How do you grip a surface that offers so few large side chains? Our site, on a DUF5615 domain-containing protein from an Alphaproteobacteria bacterium, centred on an alanine-rich helical stretch, flanked by a loop and a short strand. A binder had to deal with small methyl groups and exposed backbone. Every structure and verdict on binding here came from computation, with nothing measured.

The target: MAHTGGGHLGLSLRDALLLDMNLPPSVANWLRSEGHDALHVRDLGLSGAPDSEIFARAAADGRIVVTFDLDFGEVAGLLRDAGAGAILLRLRLTTRRHLQERLRAVLSTAAAALEAGAIVVAEDARIRIRLAPSSGG

The starting nanobody, numbered sequentially like the target: EVQLQESGGGLVQAGGSLRLSCAASGSISSATYMGWYRQAPGKQREVVAVIYNDGTIKYVDSVKGRFTISRDNAKNTVYLQMNSLKPEDTAVYYCNVLIRRGDYEMEWGKGTLVTVSS

Modelled complex:
Amino acid sequence: MAHTGGGHLGLSLRDALLLDMNLPPSVANWLRSEGHDALHVRDLGLSGAPDSEIFARAAADGRIVVTFDLDFGEVAGLLRDAGAGAILLRLRLTTRRHLQERLRAVLSTAAAALEAGAIVVAEDARIRIRLAPSSGG
Amino acid sequence: EVQLQESGGGLVQAGGSLRLSCAASGSISSATYMGWYRQAPGKQREVVAVIYNDGTIKYVDSVKGRFTISRDNAKNTVYLQMNSLKPEDTAVYYCNVLIRRGDYEMEWGKGTLVTVSS
């Protein structure tokens, strides 16, 4: 039996990002030059804010969080609300060029998943798509 | 294991219409989403249109109002109706699905070329 989503007439794909303090602000600048709606936590006055406040702001703004230091369990706990997902970077090579290449790969392949609230784990050579556990699940 | 086969691409004049189809080799009723990406020459692949399992539909702004995505779960097929085509829509269009089979599995079609002449 097919389910319809009711009266949805089509929404915009947001492609909106919020980068945490462990990523250089220059990466947000580069994402903007590539056509993405990217902010760094510094742009929002959140440079010293705890992760819970950063993720709450991202959820309120419909932004995908990009983070370097958090593990999957931490990100999953912070994304408890349905909303935009997160990109979790698990890179051994941390040059700016490599970081940019991995972000480009995520956005060219997993944008739809991120919009569905997935956690996308970007490693040096692979991308993994994980569902955040629901609080009722 | 799910294989995707796109069809319906071709050459069309600006202002014209095409309908793309993507047939899946297995059930898509449990897919988290099905959708379309495109890659223009020299550009990065971009998401175009997505239909989610709850029926939510999203489009990239450049196609909103001109393209319509739909799905037929009984036929395991997703469609992209493309109206008012512009030369900027010229690209290889890829069908994409995210399926939960224990872990999530992402599958891609081989692509179908759409060329919009001016």

The nanobody met the helix with Tyr33, Tyr37 and Tyr52, the loop with CDR2 and nearby framework, and the strand with CDR3.

## Mutant 1

D54E/Y59R on the target: a probable large impairment. In CDR2, Asp54 had made no steady contact, while Tyr59 paired its backbone with the target's Leu11 and Leu13. The mutant could not be placed reliably. Arginine can form the same backbone bonds, so those contacts alone did not explain the loss.

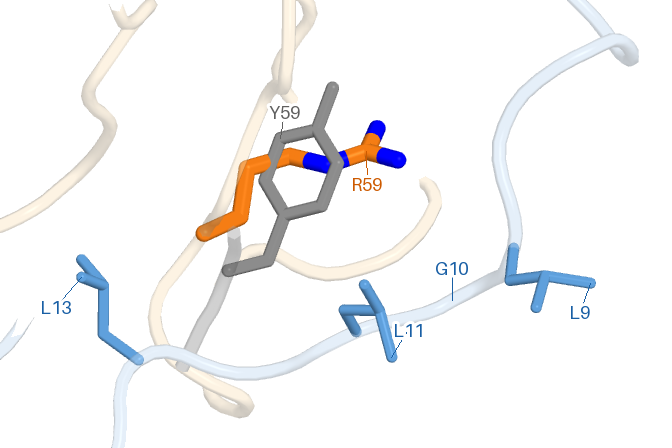
Y59R beside the target's Gly10, Leu11 and Leu13, with the old side chain gray, the new one orange and target residues blue. Dashes in these pictures mark polar contacts in a single prediction; the description keeps to bonds found in a majority of the models.

## Mutant 2

With T32I/Y104L, the binder likely ranked above the starting design. In CDR3, Tyr104 had rested on the target's Arg130 and Leu131; leucine kept both and added Ile129, perhaps fitting that greasy patch better. CDR1's position 32 only grazed the target's Ala116, before and after. The pair became the current lead.

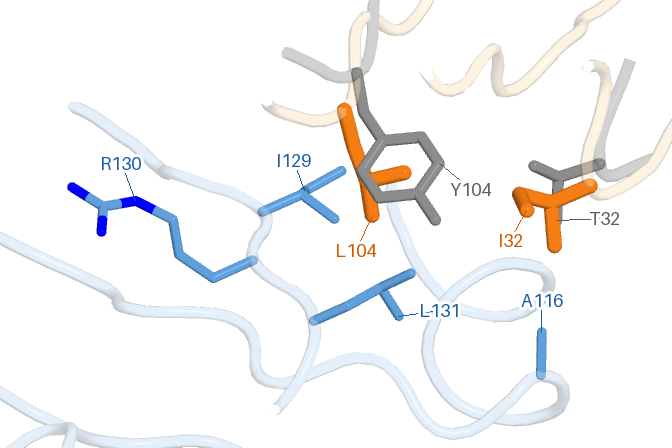
Y104L and T32I with the target's Ala116, Ile129, Arg130 and Leu131.

## Mutant 3

The Y33N/V50Y/Y52A substitutions were predicted to reduce affinity sharply. Tyr33 in CDR1 and Val50 and Tyr52 in CDR2 had surrounded the target's Ala112, with Tyr52 bonding to its backbone. No convincing complex emerged. Removing two rings and inserting another may have spoiled the fit around the helix.

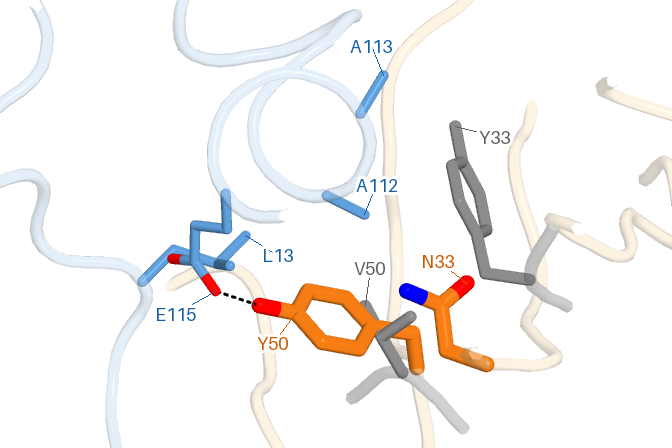
V50Y and Y33N near the target's Leu13, Ala112, Ala113 and Glu115.

## Mutant 4

R101T/M106Q, both in CDR3, gave a probable improvement. Position 101 made no steady contact either way. Gln106 kept methionine's packing on the target's Ile129 and added a hydrogen bond to the backbone of Thr109, as an amide can. The binder's Tyr33 and Lys58 also gained bonds to the helix backbone. Both mutations were carried forward.

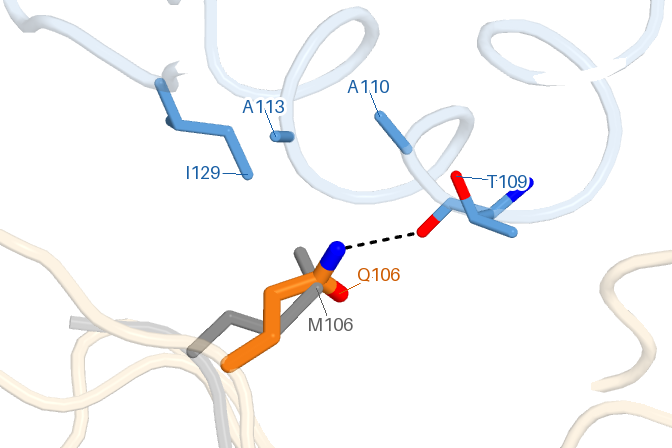
M106Q among the target's Thr109, Ala110, Ala113 and Ile129.

## Mutant 5

With Y52F/Q106M, the binder likely ranked alongside the current lead, which stayed. Phe52 lost the hydrogen bond to the target's Ala112 but packed on Glu115 and Ala116; Met106 lost the bond to Thr109. Other contacts shifted both ways. Apparently neither bond was indispensable, so Gln106's bond alone may not explain the previous gain.

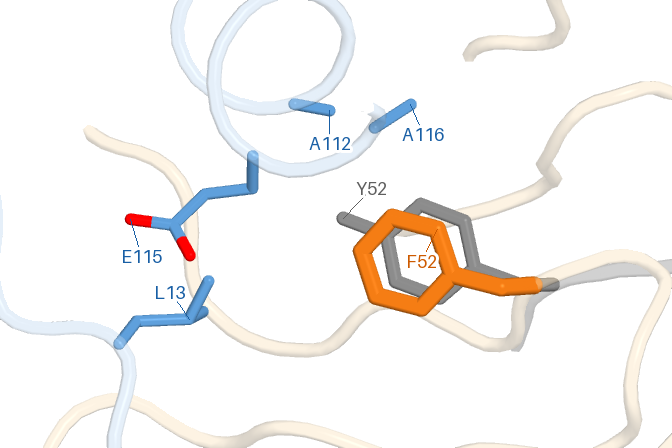
Y52F beside the target's Ala112, Glu115 and Ala116.

## Mutant 6

L98M/R100K was expected to reduce affinity. In CDR3, Met98 lay on the target's Ile129 just as leucine had, while Lys100 lost arginine's glancing touch on Leu131. Such small contact changes left the cause unclear.

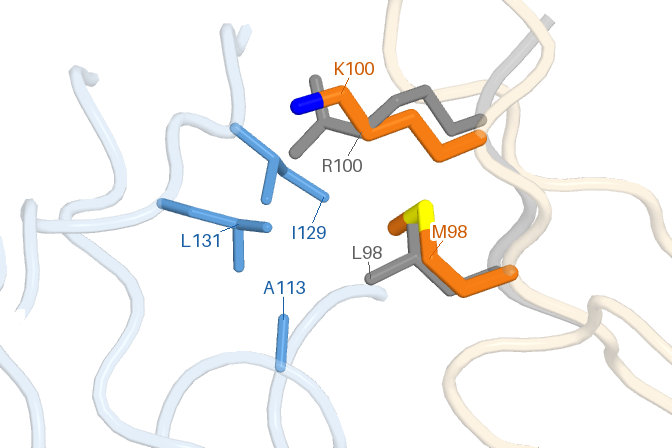
L98M and R100K near the target's Ala113, Ile129 and Leu131.

## Mutant 7

Y33I/Y59G brought a probable impairment. Ile33 traded tyrosine's packing and hydrogen bond at the target's Ala113 for contact with Glu115 and Ala116, and the binder's Tyr52 switched its bonding from Ala112 to Glu115. Gly59 kept the backbone pairing but no longer packed on the target's Gly10. Either missing ring could have been responsible.

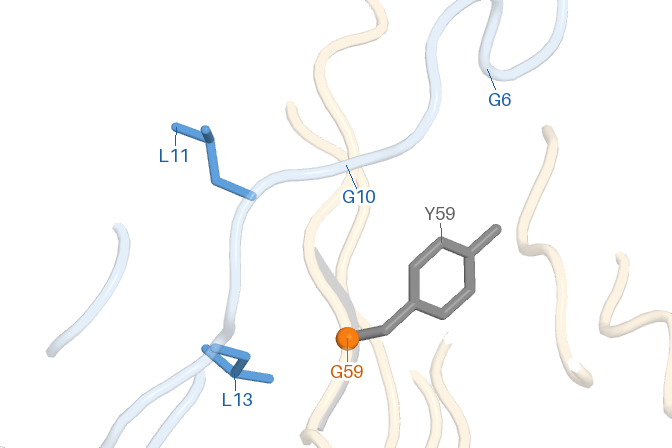
Y59G beside the target's Gly10, Leu11 and Leu13.

## Mutant 8

With Y33R/R100K/L104I, the binder likely ranked far below the current lead, and its placement was uncertain. Tyr33 had covered the target's Ala112 and Ala113, which offer arginine no countercharge. Isoleucine's earlier branching might also have disturbed position 104's fit on the target's Ile129, Arg130 and Leu131. Arg100 had only brushed Leu131.

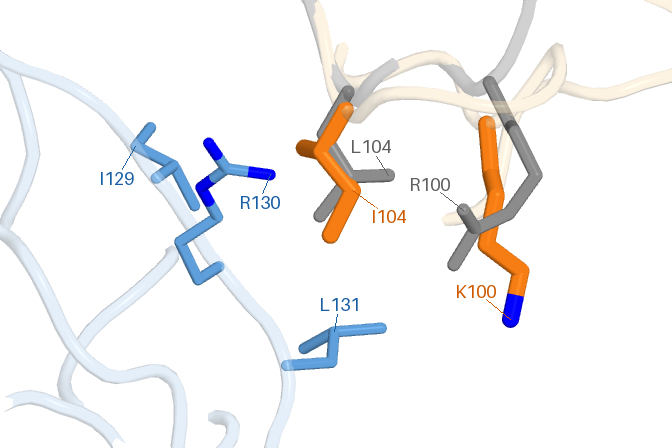
L104I and R100K, laid onto the earlier design's pose, with the target's Ile129, Arg130 and Leu131.

## Mutant 9

The I57V/L98V substitutions were predicted to weaken binding greatly, leaving no dependable pose. Each removed just one carbon. CDR2's Ile57 had bonded to the target's Leu11 through its backbone, which valine could also do. Leu98 had packed on the target's Ile129, and valine may have fallen short.

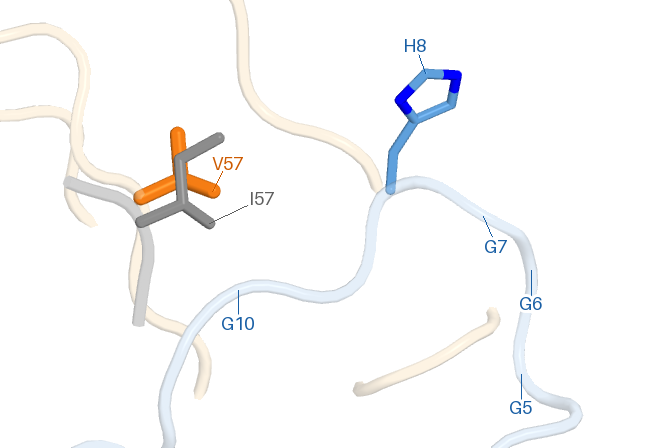
I57V near the target's Gly5, Gly6, Gly7, His8 and Gly10.

## Mutant 10

Y33M/Y59W meant a probable large impairment. Met33 still touched the target's Ala112 but lost Ala113 and its hydrogen bond. Trp59 preserved tyrosine's contacts, yet the binder's Val50 and Lys64 lost contacts with the target's loop. The damage may have come from both sides.

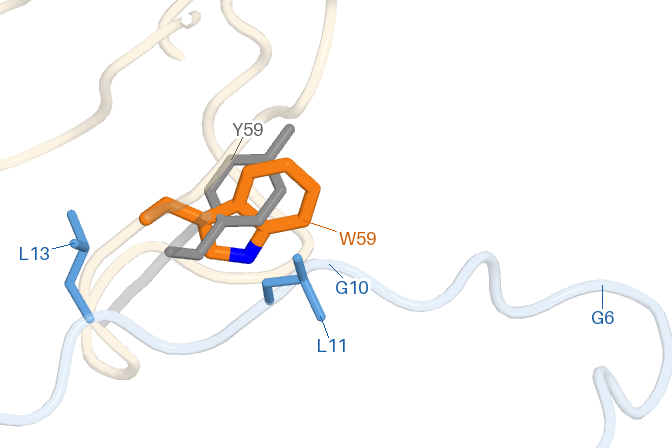
Y59W beside the target's Gly10, Leu11 and Leu13.

## Mutant 11

With Y33W/R100P, the binder likely fell far below the current lead, and no reliable complex was found. Tryptophan is bulkier than Tyr33 and lacks the hydroxyl suited to bonding with the target's Ala113 backbone. Proline, replacing an arginine that scarcely reached the target's Leu131, could have bent CDR3.

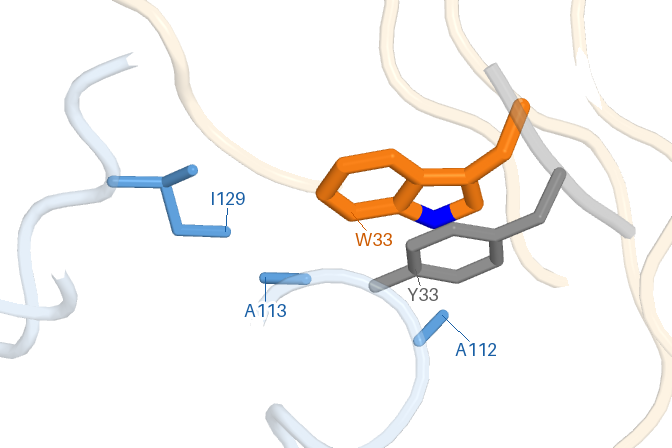
Y33W near the target's Ala112, Ala113 and Ile129.

## Mutant 12

The A31F/Y52I/I99P substitutions were predicted to enhance affinity. Ile52 kept packing on the target's Ala116 and gave up the bond to Ala112. Positions 31 in CDR1 and 99 in CDR3 made no steady contact, before or after, though proline might have stiffened CDR3.

Elsewhere, the binder's Ile32, Tyr33 and Val47 gained packing on the target's Leu131, Ala116 and Ala112, respectively. Tyr33 lost its hydrogen bond, Val50 its packing on Leu13, and Leu104 its contact with Ile129. No single mutation could take the credit, and all three entered the current lead.

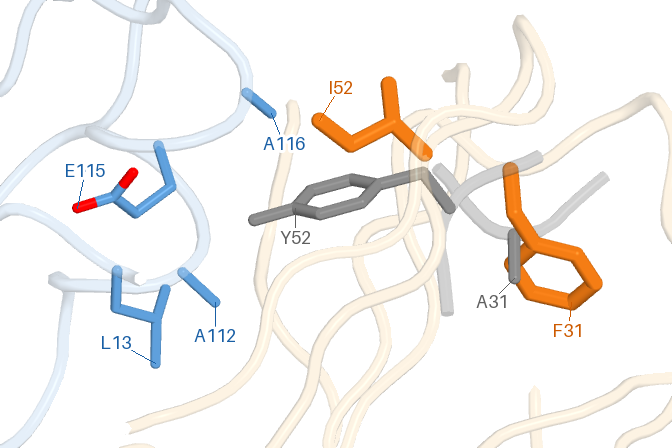
Y52I and A31F, with the target's Leu13, Ala112, Glu115 and Ala116.

## Mutant 13

Y33W/G55A/L104I on the target: a probable large impairment, with no trustworthy pose. Tyr33 had spanned the target's Ala112, Ala113 and Ala116, where tryptophan may have been too large. Leu104 had rested on the target's Arg130 and Leu131. Gly55 had no steady contact, but alanine could have strained CDR2.

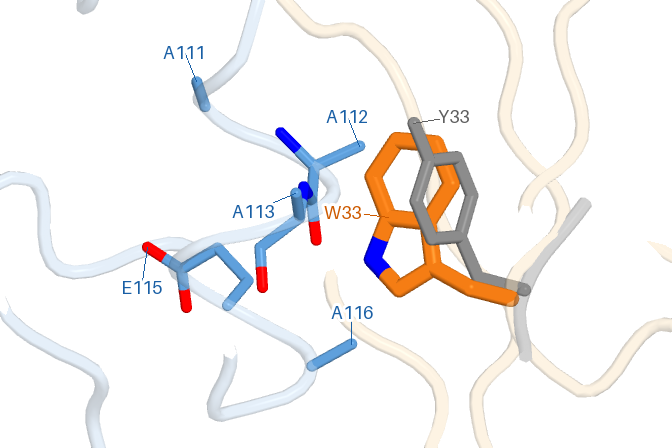
Y33W, laid onto the earlier design's pose, by the target's Ala112, Ala113 and Ala116.

## Mutant 14

With I32R/Y33R/I57M, the binder likely ranked far below the current lead and could not be positioned with confidence. Ile32 had packed on the target's Leu131 and Tyr33 on its alanines, so the arginines plausibly put charge against nonpolar surface. Methionine also replaced the branched Ile57 against the target's Gly10.

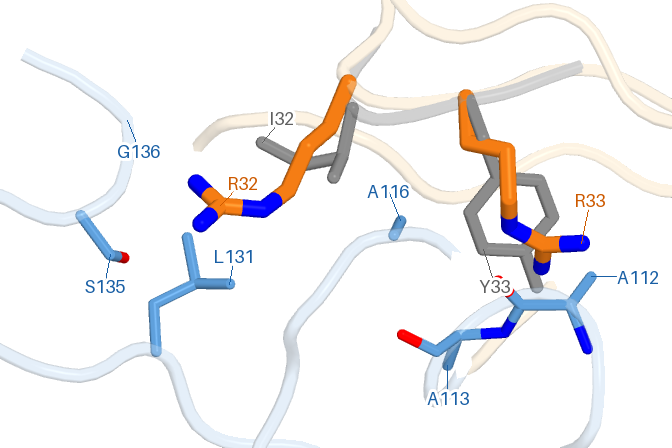
Y33R and I32R, laid onto the earlier design's pose, near the target's Ala112, Ala113, Ala116 and Leu131.

## Mutant 15

G55Y/I57L/K58R was expected to reduce affinity steeply, and its pose was unresolved. Lys58 had lain across the target's Leu11 and Leu13 and formed a salt bridge with Glu115. Arginine kept the charge, but its broader tip may not have fitted. Replacing flexible Gly55 and loop-facing Ile57 could equally have distorted CDR2.

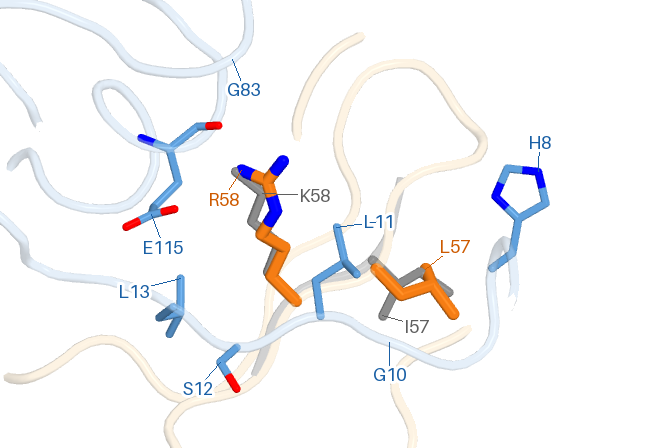
K58R and I57L, laid onto the earlier design's pose, with the target's Gly10, Leu11, Leu13 and Glu115.

## Mutant 16

Y33E/V50I gave a probable large impairment, with no credible placement. Glutamate put a negative charge where Tyr33 had covered the target's alanines, near Glu115, which was presumably costly. Val50 had only skimmed the target's Leu13, Ala112 and Glu115, so isoleucine's role was unclear.

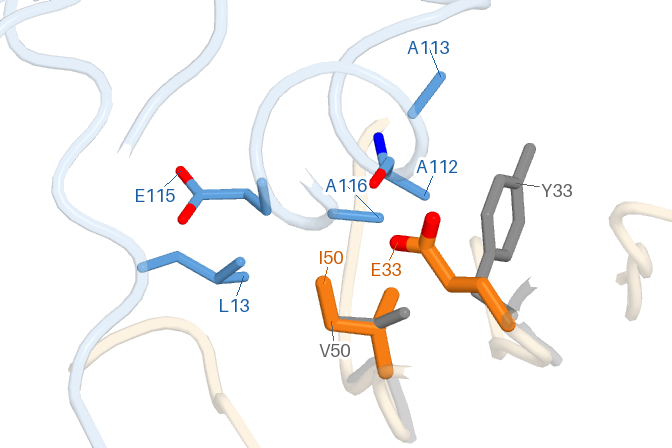
Y33E and V50I, laid onto the earlier design's pose, near the target's Leu13, Ala112, Ala113 and Glu115.

## What the target wanted

The best design was mutant 12, carrying A31F/T32I/Y52I/I99P/R101T/Y104L/M106Q. It had a confidently modelled interface and was predicted to bind far better than the start.

Its sequence: EVQLQESGGGLVQAGGSLRLSCAASGSISSFIYMGWYRQAPGKQREVVAVIINDGTIKYVDSVKGRFTISRDNAKNTVYLQMNSLKPEDTAVYYCNVLPRTGDLEQEWGKGTLVTVSS

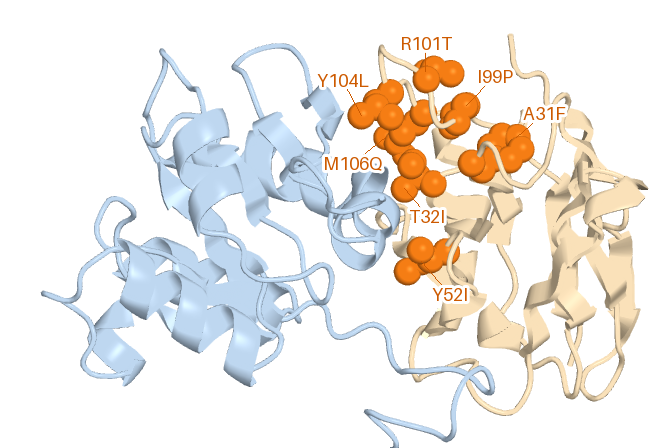
The whole final complex, with the target pale blue, the binder pale orange and side chains that differ from the start as orange spheres.

So what did the predictions favor? Over the target's alanines, they favored the binder's Tyr33: every mutant replacing it lost ground, although none changed it alone. Position 52 accepted a nonpolar side chain without a hydroxyl. Against the target's Ile129 to Leu131, they favored aliphatic Ile32, Leu98 and Leu104, with glutamine or methionine at 106.

Along the target's loop, they favored keeping Ile57 and Tyr59 for backbone pairing and packing, with Lys58 reaching Glu115. The framework's Tyr37, Gln44, Val47, Asp61, Lys64 and Trp108 also carried the interface but were never varied. The changes to avoid, judging from combined mutations, were charge against the nonpolar patches, a different size at 33, a shorter side chain at 98 and remodelling of positions 57 to 59.